The target is a VapC45 PIN like domain-containing protein from Cyanophyceae.

Target sequence: MTETEPKQTVFFIDRCLGCVTVASALQKAGITVAIHDDHFPQGARDEEWLPEVGKRGWIVLTKDSRIARRTSERLAVASSNIRMFVLTSQKLSGQDMIEAFRKAFPAMREFAREHPSPFIAKVYQDGKVKEWKTHNDLLTELNQYIGL

Starting binder sequence: DEDETFREMRPLINLTVELSTKEIKERGPENFTSYQVKEIAKSILYNLTKEYRVPVSDFFIDMVGEKFAQKFMREYRLKKALGIKN

Modelled complex:
């Protein structure tokens, strides 16, 4: 809980995104942040930390394009009930990534309020947030995997 | 495709279906509500995930349990209506 975020929304920064510099800058902008290496071993696999992050209700920030392209990664998000925001540009500097997320923060908050978990949304450099895989999309993929 | 992410989950789902079906048939499927069938499957999957140390969410366990119960009860009611014995 922080005085600047009374709703206790925590944004989890994965190892792909998460250096201390990015986390510090987001915290100065009033974003409550959890960093992967503060909570999980550096070698932790996605199947190890995603369920715990989902249980805690933390929202994942990442730039890992594998989530968008790989069915197994989307299934991991779905099965862990994760809300995730993926930065769409692969070539941003650390400062550009910070600015993109800072610009997007009001939209990310509103998106998370309006959309049930799990979901994957895209964050653009200009701060726009657009849906990518909705709750229904991900649960359809998960149900197909379960196969019952 | 990164099968490693779900490498151990598919076998656990399959084993849950097998063990849940066996338990319900042994105890008499007529003795269970759909909710009880769901809870048996959830309990079995939970224990398997602990035994094999596969970290899964309660959300996933609930979904598997619900899908199993829907499938089992649909098939049971159909067989009963058609006079087909197990």
């Amino acid at each position: 809980m922080t005085e600047t975020e009374p709703k206790q929304t925590v944004f989890f920064i994965d190892r792909c995104l998460g250096c201390v510099t990015v986390a510090s800058a987001l915290q100065k902008a009033g974003i409550t942040v959890a960093i992967h290496d503060d909570h999980f071993p550096q070698g932790a696999r996605d199947e190890e930390w995603l369920p715990e992050v989902g249980k805690r209700g933390w929202i994942v920030l990442t730039k890992d394009s594998r989530i968008a392209r790989r069915t197994s990664e989307r299934l991991a998000v779905a099965s862990s009930n994760i809300r995730m925001f993926v930065l769409t540009s692969q070539k941003l500097s650390g400062q550009d990534m910070i600015e993109a997320f800072r610009k997007a923060f009001p939209a990310m908050r509103e998106f998370a309020r309006e959309h049930p978990s799990p979901f994957i949304a895209k964050v653009y450099q200009d701060g726009k947030v657009k849906e990518w895989k909705t709750h229904n999309d991900l649960l359809t993929e998960l149900n197909q995997y379960i196969g019952l | 495709d990164e099968d490693e992410t779900f490498r151990e989950m598919r076998p656990l789902i399959n084993l849950t279906v097998e063990l849940s079906t066996k338990e319900i048939k042994e105890r008499g499927p007529e003795n269970f509500t759909s909710y009880q069938v769901k809870e048996i499957a959830k309990s079995i999957l939970y224990n398997l995930t602990k035994e094999y140390r596969v970290p899964v969410s309660d959300f996933f366990i609930d979904m598997v349990g619900e899908k199993f119960a829907q499938k089992f009860m649909r098939e049971y009611r159909l067989k009963k209506a058609l006079g087909i014995k197990n």

All structures and binding effects described here are computed rather than measured.

## Variant 1: Glu4

How does mutating the binder's glutamate 4 to leucine look for binding? Unremarkable, with predicted binding about the same, so the starting design remains the current lead. In helix 1, Glu4 forms a salt bridge with target Arg45 but also sits near the negative target Glu47. Leucine gives up both the attraction and the repulsion, which may cancel out.

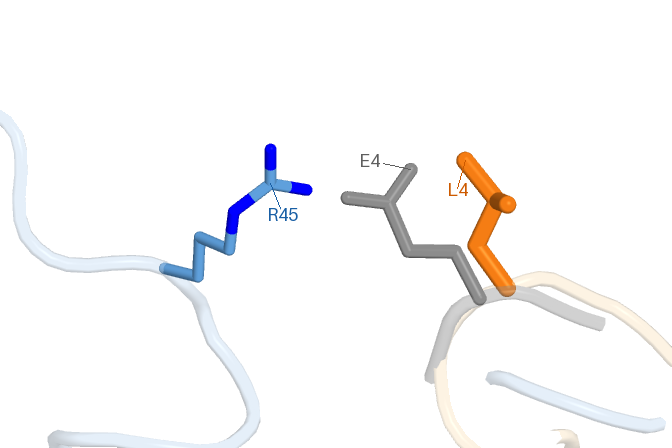
Glutamate 4 to leucine near target Arg45, with the old side chain gray, the new one orange and the target blue. Dashes in these pictures mark polar contacts in a single prediction; only those that persist from model to model count as bonds in the text.

## Variant 2: Met63

Quick check on methionine 63 to leucine: gain, loss, or wash? A predicted gain, and this variant becomes the current lead. Met63, in helix 3, rests against target Leu142, while leucine reaches Ile146 as well. Its branched, less flexible side chain probably fits this hydrophobic patch more snugly.

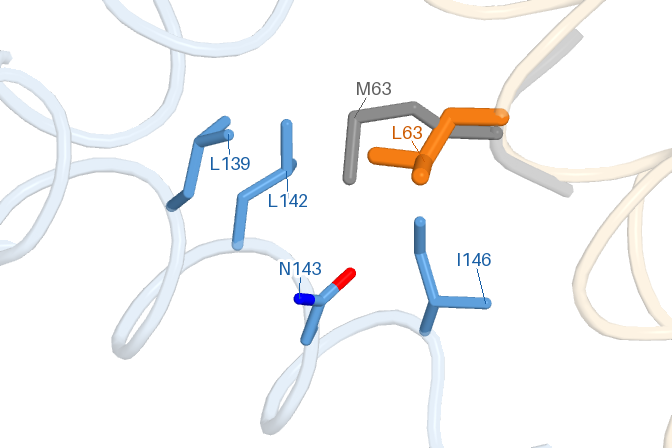
Methionine 63 to leucine, with target Leu139, Leu142, Asn143 and Ile146.

## Variant 3: Asp3

Is aspartate 3 to leucine bad news for binding? Neither good nor bad, by prediction, and the mutation is left behind. Asp3 only grazes target Thr71 and Ser72. Leucine settles against Ser72, but a small polar partner probably offers it little.

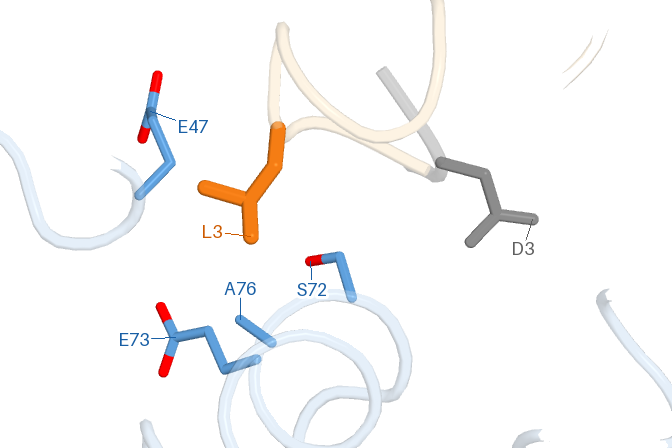
Aspartate 3 to leucine near target Glu47, Ser72, Glu73 and Ala76, with the old binder overlaid on the new pose.

## Variant 4: Phe59

Is the interaction likely to be reinforced by phenylalanine 59 to glutamine? No, it is predicted to be severely undermined, so phenylalanine stays. Its ring lies against target Asn81 and Leu139, whereas the glutamine variant cannot be placed reliably on the target. This suggests that the site needs a large nonpolar surface.

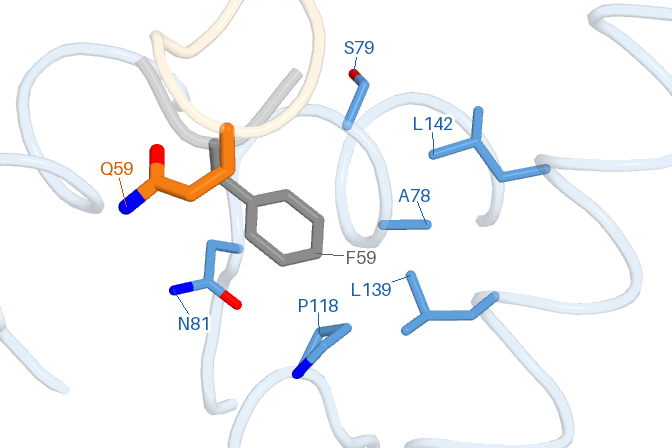
Phenylalanine 59 to glutamine, with target residues including Asn81 and Leu139.

## Variant 5: Phe68

How does phenylalanine 68 to tyrosine look? Uneventful: modelled binding hardly moves, and the current lead stands. Either ring only brushes target Leu148, so the added hydroxyl appears to have little to work with.

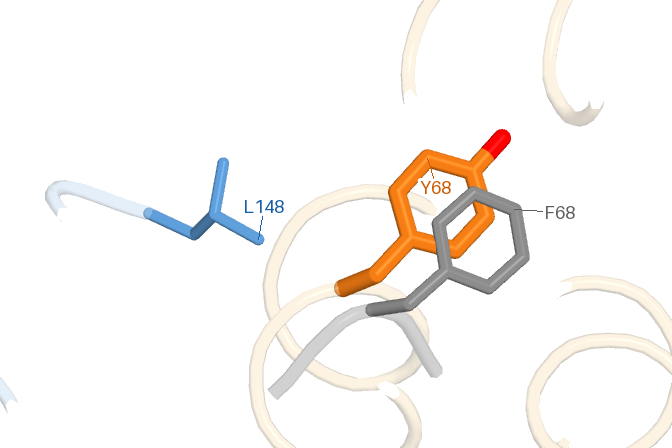
Phenylalanine 68 to tyrosine, with target Leu148.

## Variant 6: Val56

Valine 56 to threonine: gain, loss, or wash? A computed gain, and Thr56 joins Leu63 in the current lead. This loop position makes only glancing contact with target Pro51 before and after, so the contacts do not explain the result. Threonine is shaped like valine but more polar, which might suit the loop.

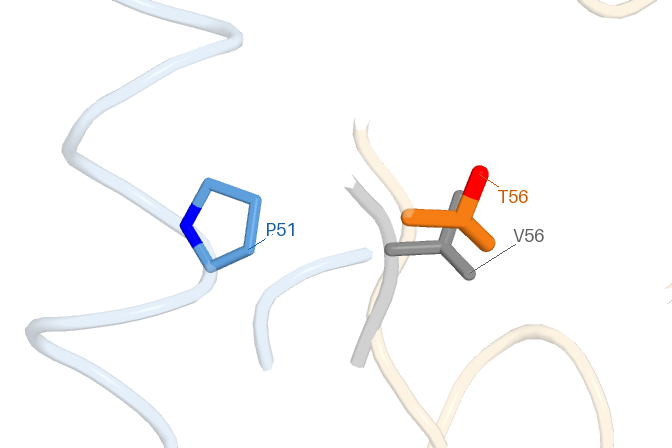
Valine 56 to threonine, with target Pro51.

## Variant 7: Phe6

Is phenylalanine 6 to leucine bad news for the binder? No, predicted binding is much the same, and the current lead keeps Phe6. The ring sits against target Leu75, Ser79 and Tyr145. Leucine trades Ser79 for Ser72, retaining the other two and a backbone hydrogen bond to Tyr145, so a smaller hydrophobic group seems sufficient.

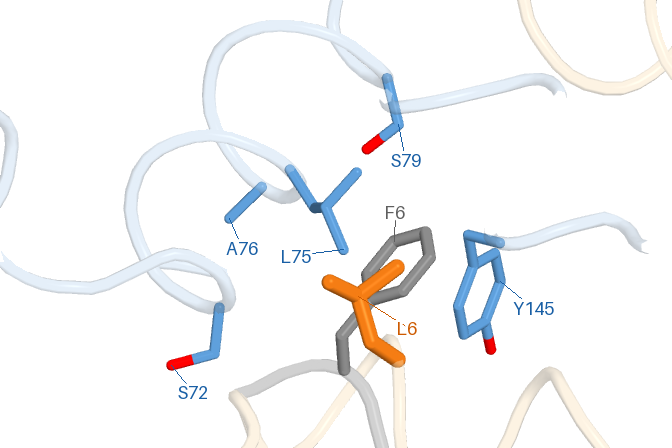
Phenylalanine 6 to leucine, with target Ser72, Leu75, Ala76, Ser79 and Tyr145.

## Variant 8: Ser57

Is serine 57 to isoleucine likely to strengthen the interaction? No, it is expected to weaken it greatly, and serine is retained. From the binder's loop, Ser57 hydrogen bonds to the backbone of target Ser79. With isoleucine, no dependable binding arrangement emerges, perhaps because it lacks the hydroxyl, crowds a tight spot, or both.

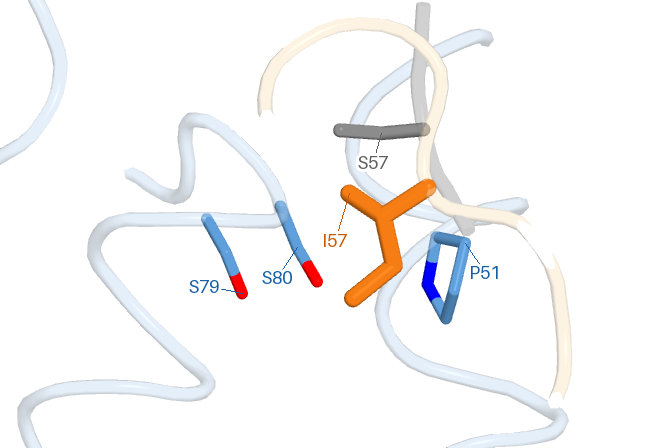
Serine 57 to isoleucine, with target Pro51, Ser79 and Ser80.

## Variant 9: Phe60

How does phenylalanine 60 to histidine look for binding? Very poor; predicted binding deteriorates sharply, and the mutation is dropped. Phe60 nestles among target Ser79, Leu142, Tyr145 and Ile146, while histidine leaves the binder's placement uncertain. A polar ring is probably costly to bury in this largely hydrophobic site.

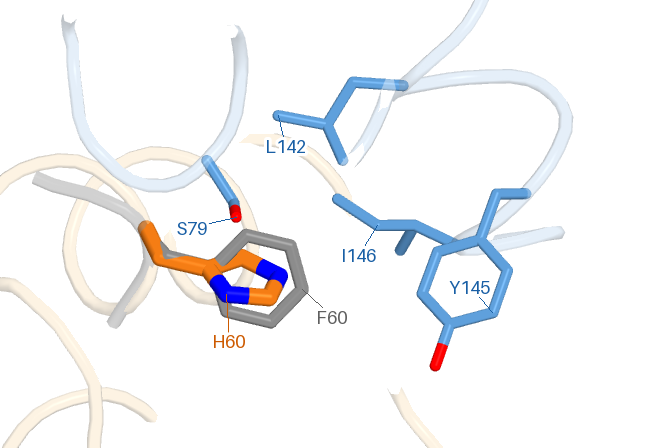
Phenylalanine 60 to histidine, with target Ser79, Leu142, Tyr145 and Ile146.

## Variant 10: Arg10

Quick check on arginine 10 to tryptophan: gain, loss, or wash? A large predicted loss, so Arg10 stays. Both residues lean on target Tyr145 and hydrogen bond to it through their own backbone, but only arginine also bonds to the Tyr145 backbone. That missing bond could matter, or the rigid, bulky ring may simply fit badly.

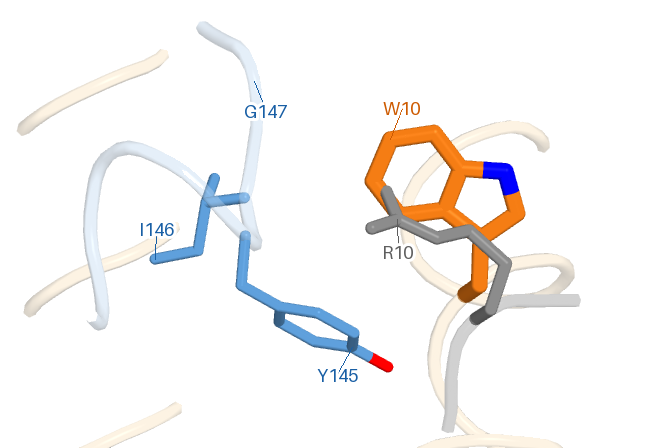
Arginine 10 to tryptophan, with target Tyr145, Ile146 and Gly147.

## Variant 11: Phe59

Would phenylalanine 59 to tryptophan be bad news? Neither bad nor good for computed binding, and the current lead is unchanged. Tryptophan keeps target Asn81 and Leu139 and adds Ser79, Pro118 and Leu142, while binder Leu63 picks up target Leu139. Unlike glutamine, a larger aromatic seems acceptable, though its extra contacts bring no clear benefit.

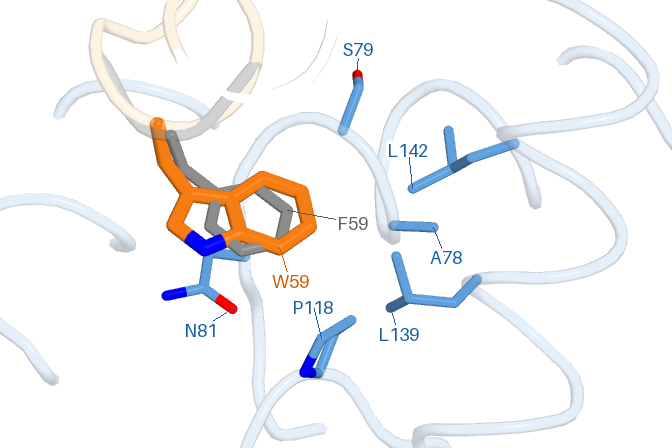
Phenylalanine 59 to tryptophan, with target residues including Ser79, Asn81, Pro118, Leu139 and Leu142.

## Variant 12: Phe60

Is the interaction likely to be reinforced by phenylalanine 60 to methionine? No, it is predicted to stay much as it is, and Phe60 remains. Methionine loses target Tyr145 but still covers Ser79, Leu142 and Ile146. Set beside histidine, this suggests that hydrophobicity matters more here than a ring does.

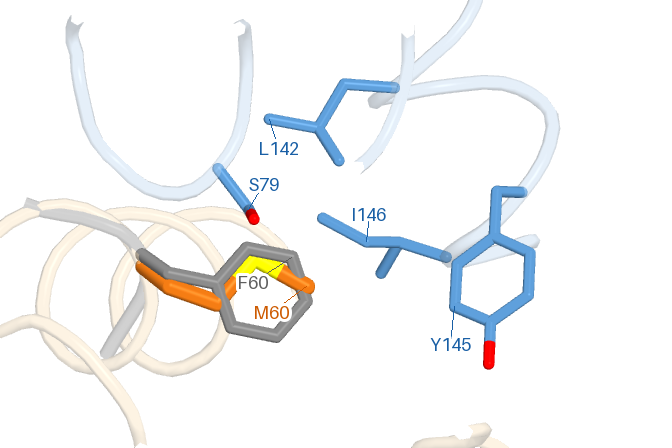
Phenylalanine 60 to methionine, with target Ser79, Leu142, Tyr145 and Ile146.

## Variant 13: Glu2

How does glutamate 2 to leucine look? Very promising: predicted binding improves greatly, and Leu2 enters the current lead. The glutamate it replaces has no lasting target contact, whereas leucine tucks against target Asp46, Glu47, Ser72, Glu73 and Ala76. Binder Asp1 also gains a backbone hydrogen bond to target Glu47, while binder Pro55 parts from target Glu48. Removing a negative charge probably lets the start of helix 1 settle onto this acidic patch.

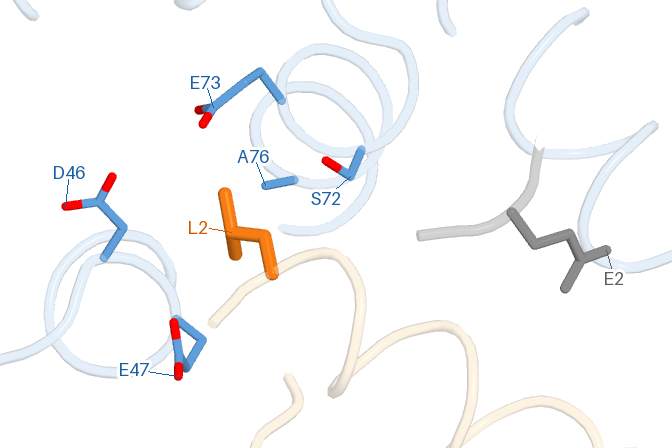
Glutamate 2 to leucine near target Asp46, Glu47, Ser72, Glu73 and Ala76, with the old binder overlaid on the new pose.

## Variant 14: Val64

Is valine 64 to tryptophan a gain, a loss, or a wash? A modelled loss, so valine is kept. Val64 meets target Ile146. Tryptophan reaches target Leu148 too, but binder Val17 loses its own contact there, suggesting that the large ring disturbs neighboring packing.

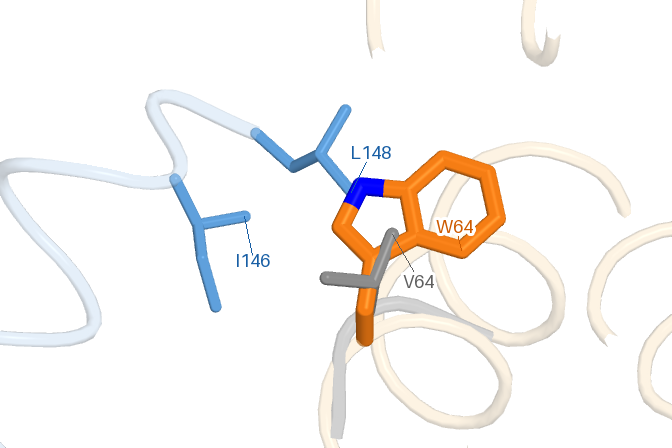
Valine 64 to tryptophan, with target Ile146 and Leu148.

## Variant 15: Val17

Does valine 17 to alanine spell bad news? No, expected binding is about level, and the current lead holds. Val17 rests on target Leu148, which alanine scarcely reaches. Binder Ile13 gains contacts with target Ile146 and Leu148, possibly making up the difference.

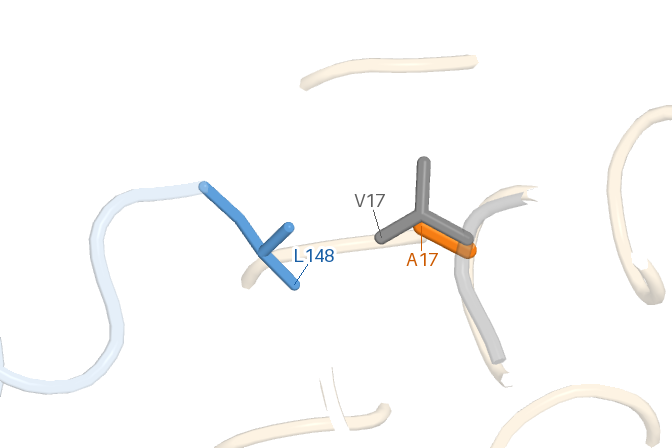
Valine 17 to alanine, with target Leu148.

## Variant 16: Arg10

Is arginine 10 to glutamine likely to reinforce the interaction? No, the prediction leaves it about as is, and arginine stays. Glutamine keeps its backbone hydrogen bond to target Tyr145 but lacks arginine's bonds to the backbones of Tyr145 and Ile146. New contacts, from binder Phe6 to target Ser79 and binder Ile13 to target Ile146, may compensate. Since those bonds appear dispensable, tryptophan's cost more plausibly comes from its bulk.

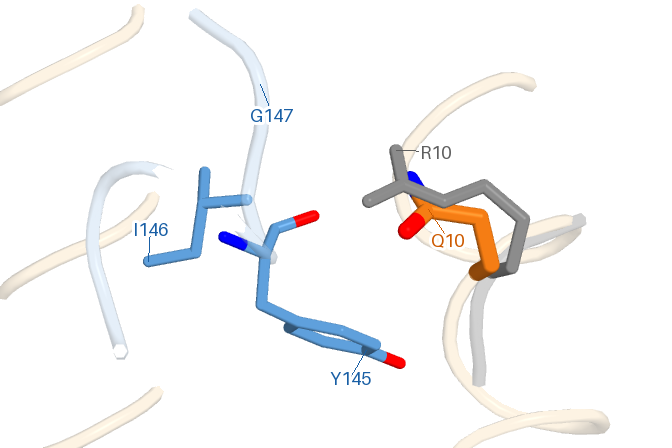
Arginine 10 to glutamine, with target Tyr145, Ile146 and Gly147.

## Variant 17: Thr56

How does threonine 56 to methionine look for binding? Poor; computed binding declines, and threonine is retained. Thr56 skims target Pro51, while methionine finds no consistent partner. Binder Phe6 also loses target Ser72, and binder Pro55 loses target Glu47, so the longer side chain may shift how the binder sits.

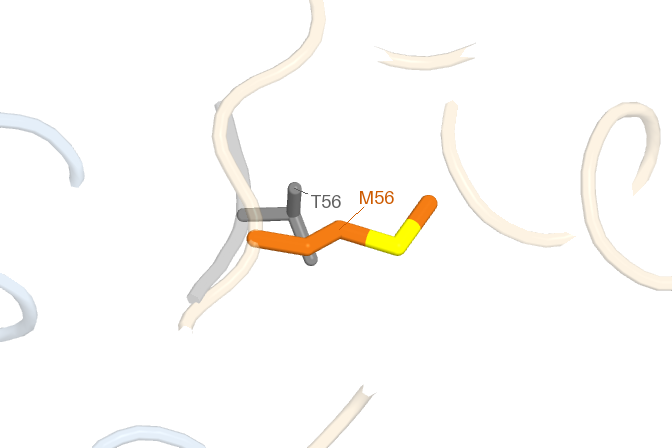
Threonine 56 to methionine, with no target residue close enough to be drawn.

## What does this target want from a binder?

The best design carries methionine 63 to leucine, valine 56 to threonine and glutamate 2 to leucine. It is predicted to bind far better than the start, with a confidently modelled interface.

Its sequence: DLDETFREMRPLINLTVELSTKEIKERGPENFTSYQVKEIAKSILYNLTKEYRVPTSDFFIDLVGEKFAQKFMREYRLKKALGIKN

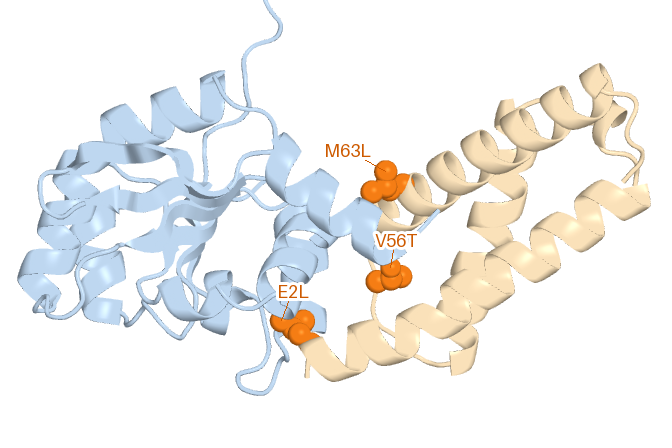
The whole final complex, with the target pale blue, the binder pale orange and the side chains that differ from the start as orange spheres.

The predictions favor hydrophobic cover for target Leu139, Leu142, Tyr145 and Ile146, supplied largely by the binder's helix 3. That means phenylalanine or tryptophan at 59, phenylalanine or methionine at 60, leucine at 63 and a compact valine at 64.

On helix 1, they favor leucine over glutamate at 2, facing the target's acidic patch, and accept phenylalanine or leucine at 6 and arginine or glutamine at 10. In the loop, they favor serine at 57, which bonds to the backbone of target Ser79, and threonine at 56, for less clear reasons.

The mutations tried at binder positions 3, 4, 17 and 68 make little predicted difference. The choices to avoid, by these predictions, are polar replacements at 59 or 60, larger hydrophobic side chains at 56 or 57, and tryptophan at 10 or 64.